Q: The target is [ribosomal protein bS18]-alanine N-acetyltransferase from a Deltaproteobacteria bacterium, or possibly one domain of it.

Target sequence: MRREDLLGVLDIERRSFAQPWSRAFFEKELATPFARLVVAVEEGRSGPAVVGYTCRWRVTDEVHVLNVAVHPERRGRGFGRLLLEGIVGEARSSRARVVYLEVRAGNVVARRLYRSLGFRELGIRRGYYGPGQDAIVMELRLGYW

Starting binder sequence: EPLSKSEKDFRLRRVFHILVRRRGYFRSDRARKAIDKVLKIIDRYLNGEEFEFDEDVYEELAKALPDFESLAELIEFLYEILKGQ

A: All structures and binding changes here are a model's predictions, not measurements.

Q: Does predicted binding rise after the binder mutation Y25H?

A: No, it stays flat. Y25, in the binder's first helix, lies against the target's R97 and hydrogen-bonds to it. Histidine only grazes R97 and E62, so that bond seems dispensable. The starting design remains the incumbent.

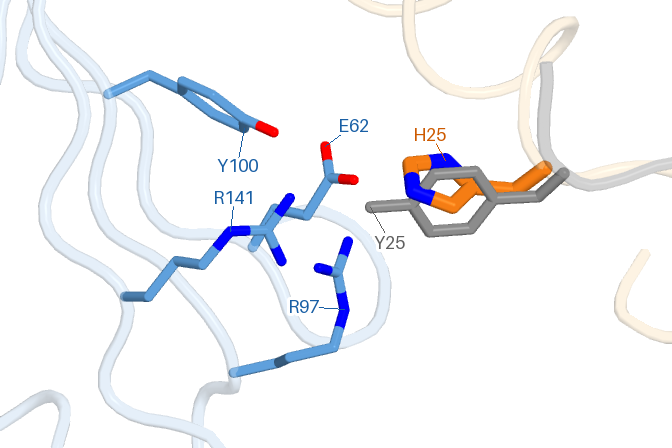
Y25H near the target's E62 and R97, with the old side chain gray, the new one orange and target residues blue. Here and below, any dashes link polar atoms that lie close in one sampled model; the text goes by what most predictions agree on, which may be fewer bonds.

Q: Is the E7Q variant predicted to outperform the incumbent?

A: No, it underperforms badly. E7, early in the first helix, hydrogen-bonds to the side chain and backbone of the target's S22 and rests against its F25. With glutamine, the model finds no reliable binding arrangement. The similar shape suggests that the lost negative charge matters.

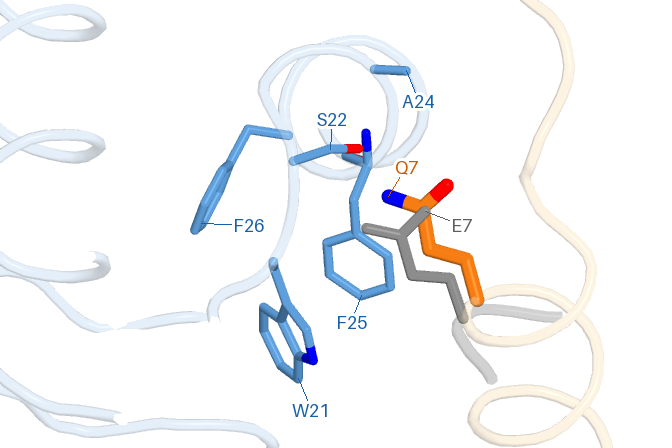
E7Q overlaid on the incumbent's pose, near the target's S22 and F25.

Q: Would R11E likely compromise the binder's hold?

A: Yes, likely severely. The first helix's R11 forms a salt bridge with the target's E29, hydrogen-bonds to T32 and touches F25 and K28. The glutamate variant cannot be placed confidently, plausibly because its charge repels E29.

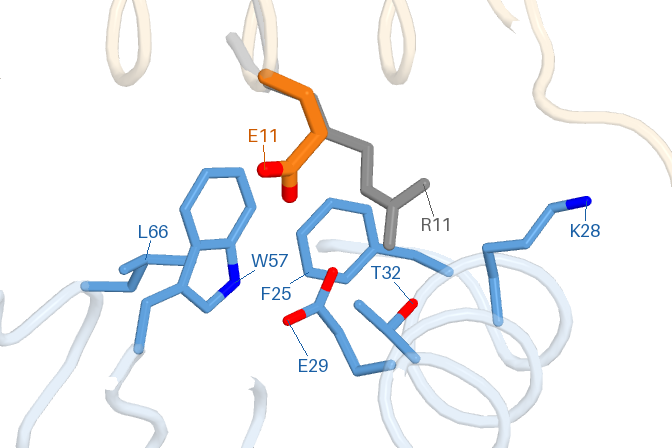
R11E overlaid on the incumbent's pose, near the target's K28, E29 and T32.

Q: Does modelled binding improve with E7V?

A: No, it falls sharply, and the pose becomes uncertain. Valine's short, nonpolar side chain cannot accept the hydrogen bonds that the target's S22 offers glutamate, which may explain the loss.

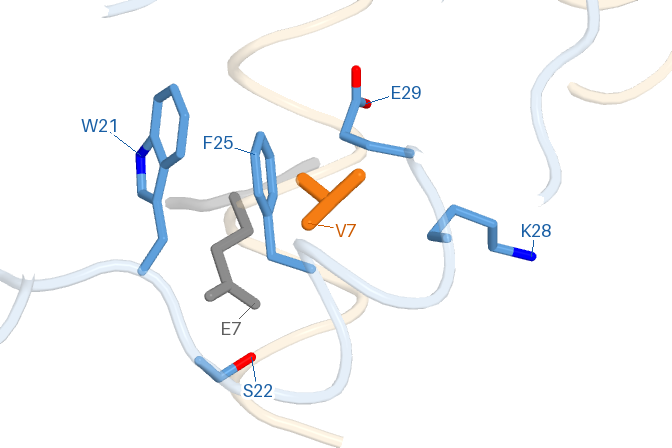
E7V overlaid on the incumbent's pose, near the target's S22 and F25.

Q: Should the variant combining H17F and I18H bind better than the incumbent?

A: No, it is predicted to do far worse. In the first helix, H17 hydrogen-bonds to the target's R125, while I18 nestles against its strand residues W57, V59 and H64. The variant has no dependable pose, and the paired mutations leave the cause unresolved.

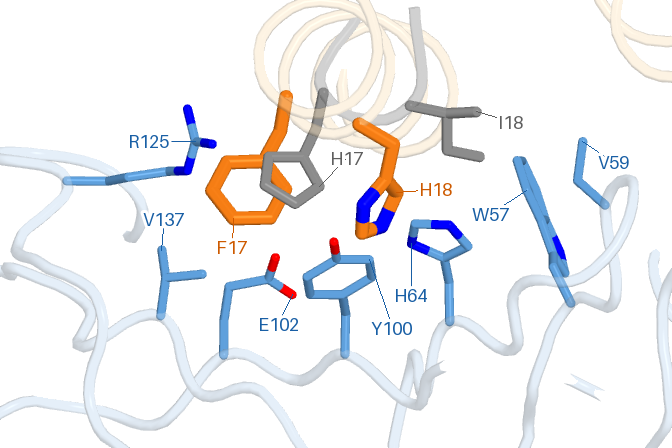
H17F and I18H overlaid on the incumbent's pose, near the target's W57, V59, H64 and R125.

Q: Would H17L be expected to loosen the hold?

A: Probably not; it stays about the same. Leucine still leans on the target's R125 without hydrogen-bonding to it. That bond appears optional, which casts suspicion on I18H in the previous pair without proving it responsible. The incumbent stands.

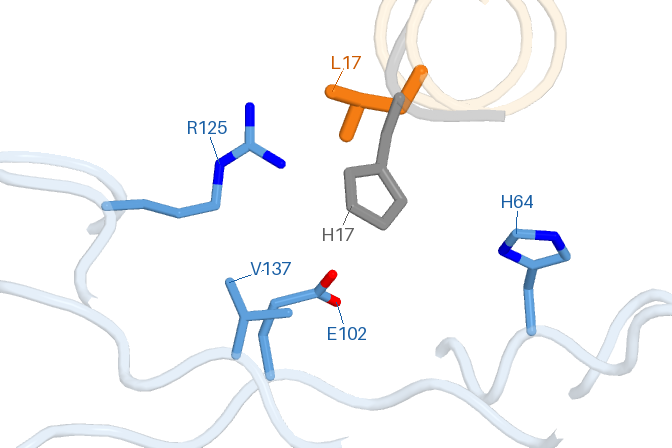
H17L near the target's H64 and R125.

Q: Does computed binding rise after I18K?

A: No, it drops steeply, with no trustworthy pose. Lysine brings a charge to the largely nonpolar patch around the target's W57 and V59, where shedding its surrounding water is probably costly.

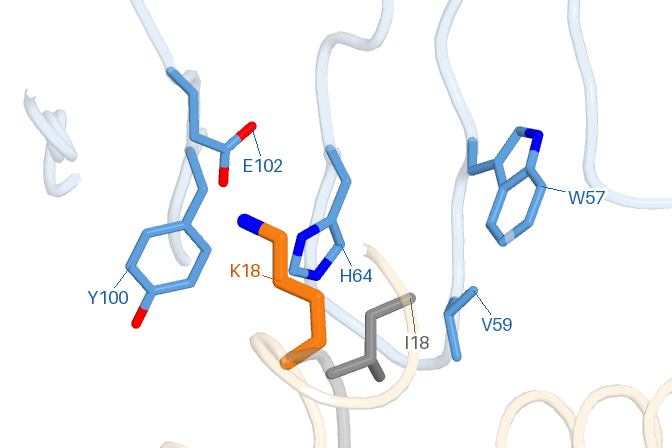
I18K overlaid on the incumbent's pose, near the target's W57, V59 and H64.

Q: Does the R11N variant beat the incumbent in predicted binding?

A: Yes, it outperforms and becomes the incumbent. Asparagine gives up arginine's salt bridge and hydrogen bond, only brushing the target's F25, E29 and W57. Meanwhile, the binder's fourth helix gains contacts, E73 with the target's P33 and F77 with K28. Removing the long arginine may let that helix settle closer.

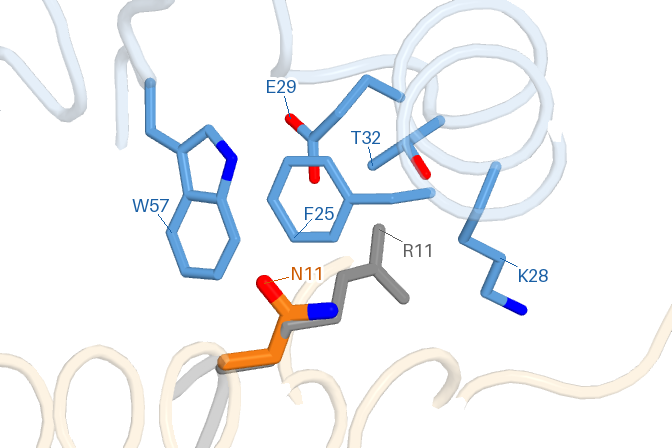
R11N near the target's F25, E29 and W57.

Q: Would E80D likely weaken the hold?

A: Unlikely; the hold would probably tighten, so this variant takes over, retaining N11. In the incumbent, the fourth helix's E80 forms a salt bridge with the target's K28, which the shorter aspartate hardly reaches. The contacts do not explain the gain.

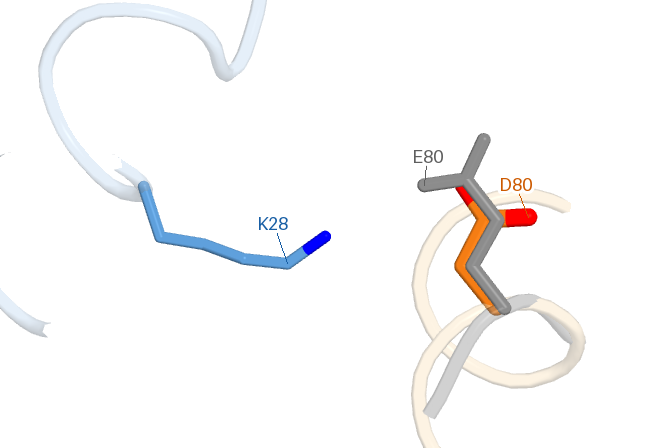
E80D beside the target's K28.

Q: Does predicted binding increase with I18W?

A: No, it falls a long way, and no convincing pose emerges. Tryptophan is hydrophobic but probably too bulky for isoleucine's place against the target's W57, V59 and H64. Together with I18K, this suggests that both size and chemistry matter.

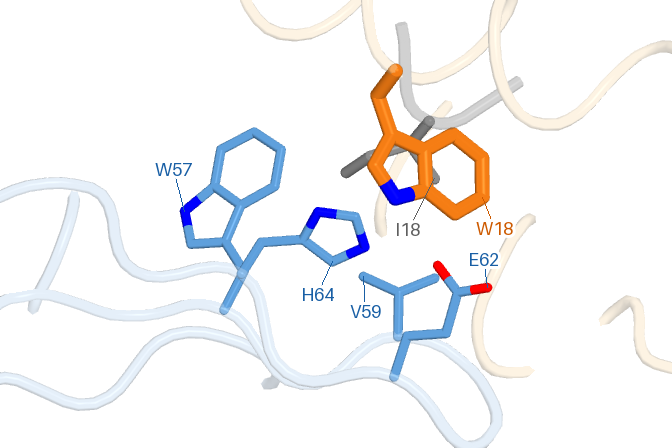
I18W near the target's W57, V59 and H64.

Q: Is a variant with E7L and F77R expected to outperform the incumbent?

A: No, it underperforms heavily and cannot be positioned reliably. Leucine cannot hydrogen-bond to the target's S22, while arginine replaces an aromatic ring lying against its K28, T32, F34 and W57. Earlier mutations at position 7 were damaging alone, so F77R's share is unknown.

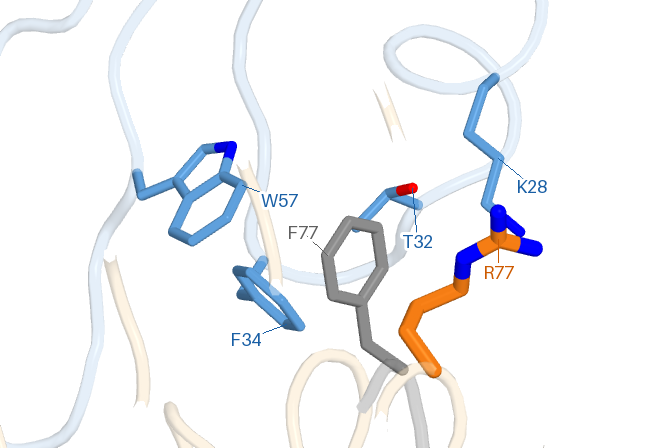
F77R overlaid on the incumbent's pose, near the target's K28, T32, F34 and W57.

Q: Would E7D likely compromise the hold?

A: Yes, likely by a large margin. Aspartate keeps the charge, the contact with the target's F25 and the hydrogen bond to S22's side chain, but misses its backbone. The binder's Y25 also loses its bond to the target's R97. Reach seems to matter alongside charge.

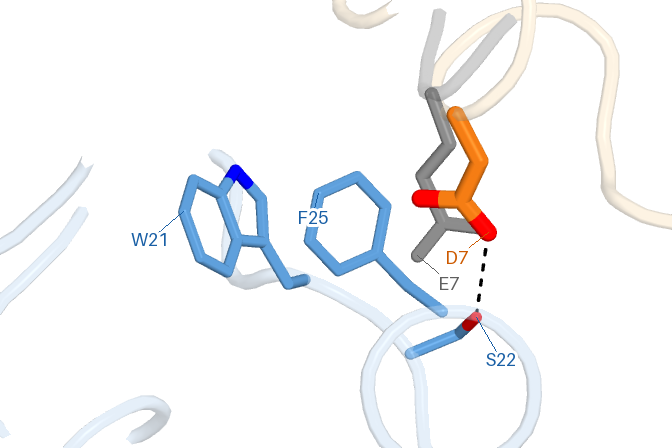
E7D near the target's W21, S22 and F25.

Q: Does modelled binding rise when E7D comes with L71M?

A: No, it falls, though less than with E7D alone. The same hydrogen bonds disappear, and methionine in the fourth helix touches the target's T60 just as leucine does. L71M may soften the loss, but the contacts do not show how.

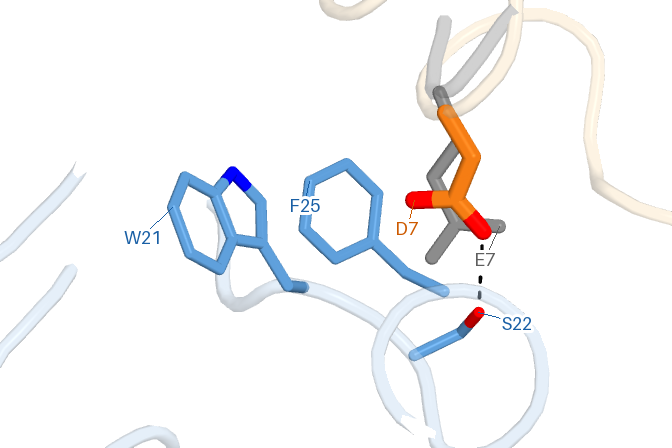
E7D in the paired variant, near the target's S22 and F25.

Q: Is the F10L variant predicted to bind better than the incumbent?

A: No, much worse. The first helix's F10 sits against the target's W21, F25 and L66. Leucine keeps W21 and picks up Y128, but leaves F25 and L66. The binder's R14 also loses its salt bridge to the target's E102 and its hydrogen bond to the V65 backbone. The ring may both fill this site and keep R14 in position.

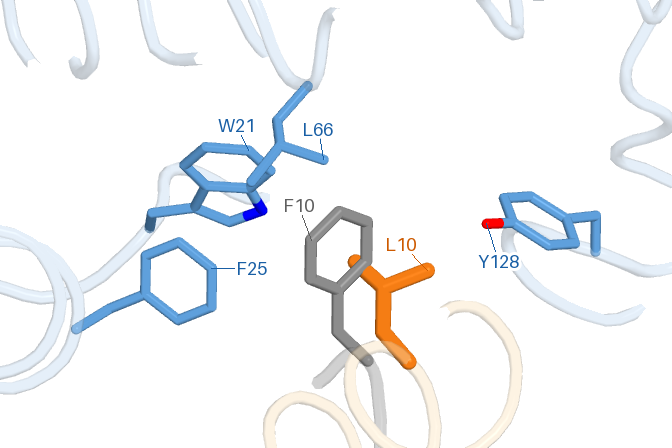
F10L among the target's W21, F25, L66 and Y128.

Q: Would N11L together with R14K be expected to weaken the hold?

A: No, it would probably tighten, making this the incumbent, with D80 retained. Leucine settles against the target's F25 and W57, which asparagine only skims. Lysine preserves arginine's contacts with the target's W57, L66, V65 backbone and E102, without the close approach to positively charged R125. Better nonpolar packing and less repulsion are both plausible, but neither mutation is tested alone.

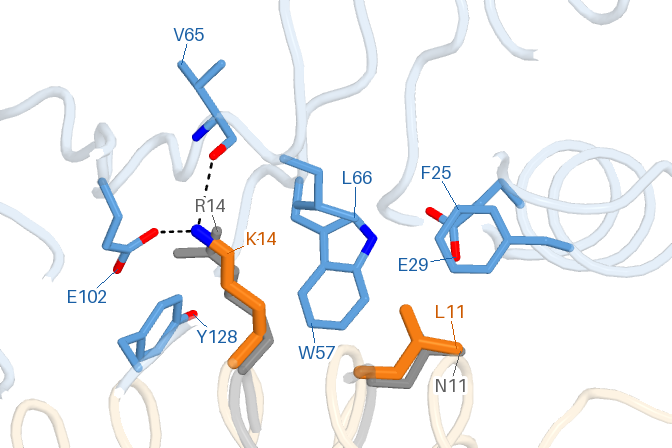
N11L and R14K near the target's F25, W57, V65, L66 and E102.

Q: Does computed binding rise after R22L?

A: No, it stays level, and R22 is kept. This first-helix arginine forms salt bridges with the target's D61 and E62 but also sits near its positive R97. Leucine touches only T60, so the lost attraction and lost repulsion may roughly cancel.

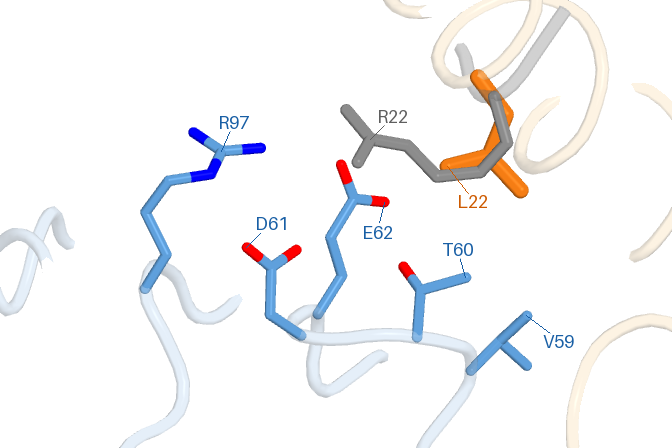
R22L near the target's T60, D61, E62 and R97.

Q: Should the variant with E7D and R22F outperform the incumbent?

A: No, they are predicted to perform alike, and neither mutation is kept. This time aspartate reaches both the side chain and backbone of the target's S22, while phenylalanine lies along V59, T60 and E62. The preserved backbone bond may explain why D7 is tolerated, though R22F and the incumbent's newer mutations could each contribute.

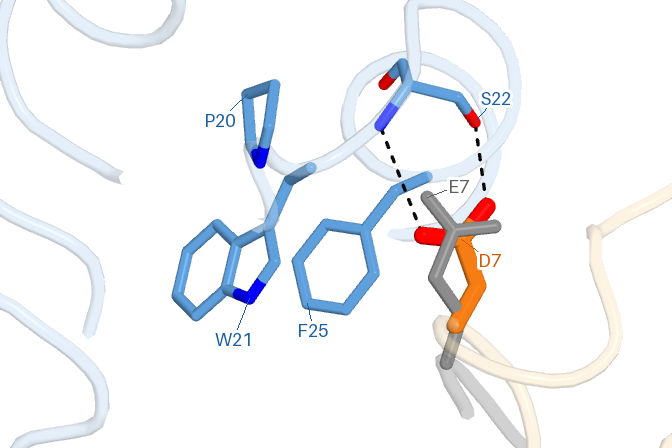
E7D in this variant, near the target's W21, S22 and F25.

Q: Would Y25V likely compromise the hold?

A: Unlikely; it probably stays the same. The incumbent's Y25 now rests against the target's T60, and valine makes no lasting contact. As with Y25H, the position appears to contribute little. The incumbent stands.

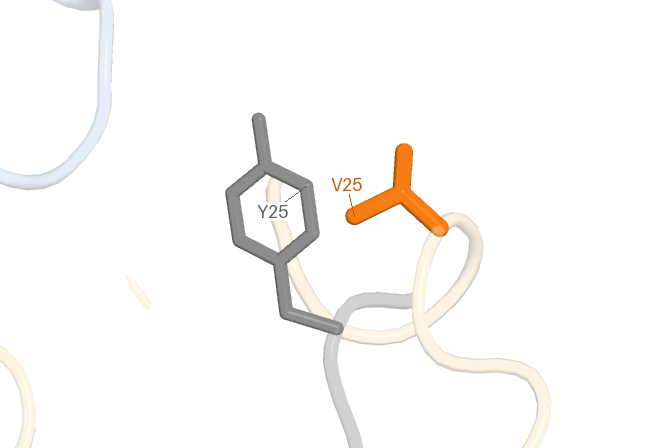
Y25V with the old binder overlaid on the new pose, and no target residue near enough to draw.

Q: Does predicted binding rise with L11F?

A: No, it stays flat, so leucine remains. Phenylalanine keeps the target's F25 and W57 and extends to K28, E29 and L66. There is apparently room for a ring, but touching more residues brings no evident benefit.

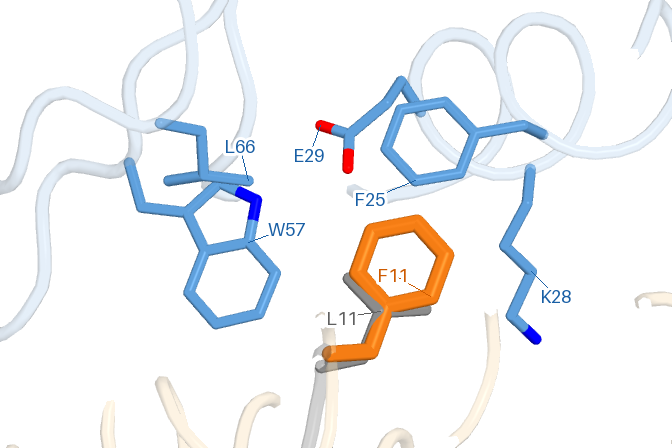
L11F near the target's F25, K28, E29, W57 and L66.

Q: Which design comes out best overall?

A: The one carrying R11L, R14K and E80D relative to the start. It is predicted to bind far better than the starting design, with a confidently modelled interface.

Its sequence: EPLSKSEKDFLLRKVFHILVRRRGYFRSDRARKAIDKVLKIIDRYLNGEEFEFDEDVYEELAKALPDFESLAELIEFLYDILKGQ

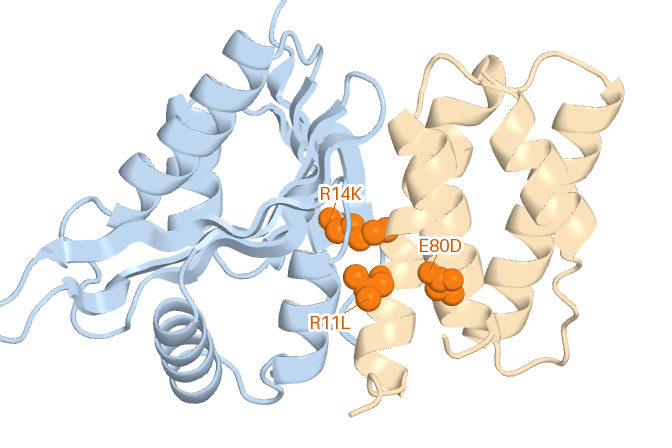
The final complex, with the target pale blue, the binder pale orange and side chains that differ from the start as orange spheres.

Q: What does this target want from a binder?

A: The predictions favor a first helix anchored by E7, F10 and I18. Position 7 needs a carboxylate that reaches both the side chain and backbone of the target's S22, which glutamate does most dependably. Position 10 favors an aromatic ring against the target's W21, F25 and L66. Position 18 favors isoleucine's compact hydrophobic shape against W57, V59 and H64.

Uncharged side chains do well at binder position 11, with leucine or phenylalanine meeting the target's F25 and W57. At 14, the best design has a positive side chain reaching the target's E102 and V65 backbone. In the fourth helix, L74 and F77 cover the target's F34 and W57, though neither is tested alone, and aspartate is favored over glutamate at 80. Binder positions 17, 22 and 25 appear more forgiving.

The predictions argue against a neutral residue at 7, shrinking 10 to leucine, glutamate at 11, and charge or extra bulk at 18. They also give little reason to pursue salt bridges for their own sake, since modelled binding holds or improves when those from 11, 22 and 80 are lost.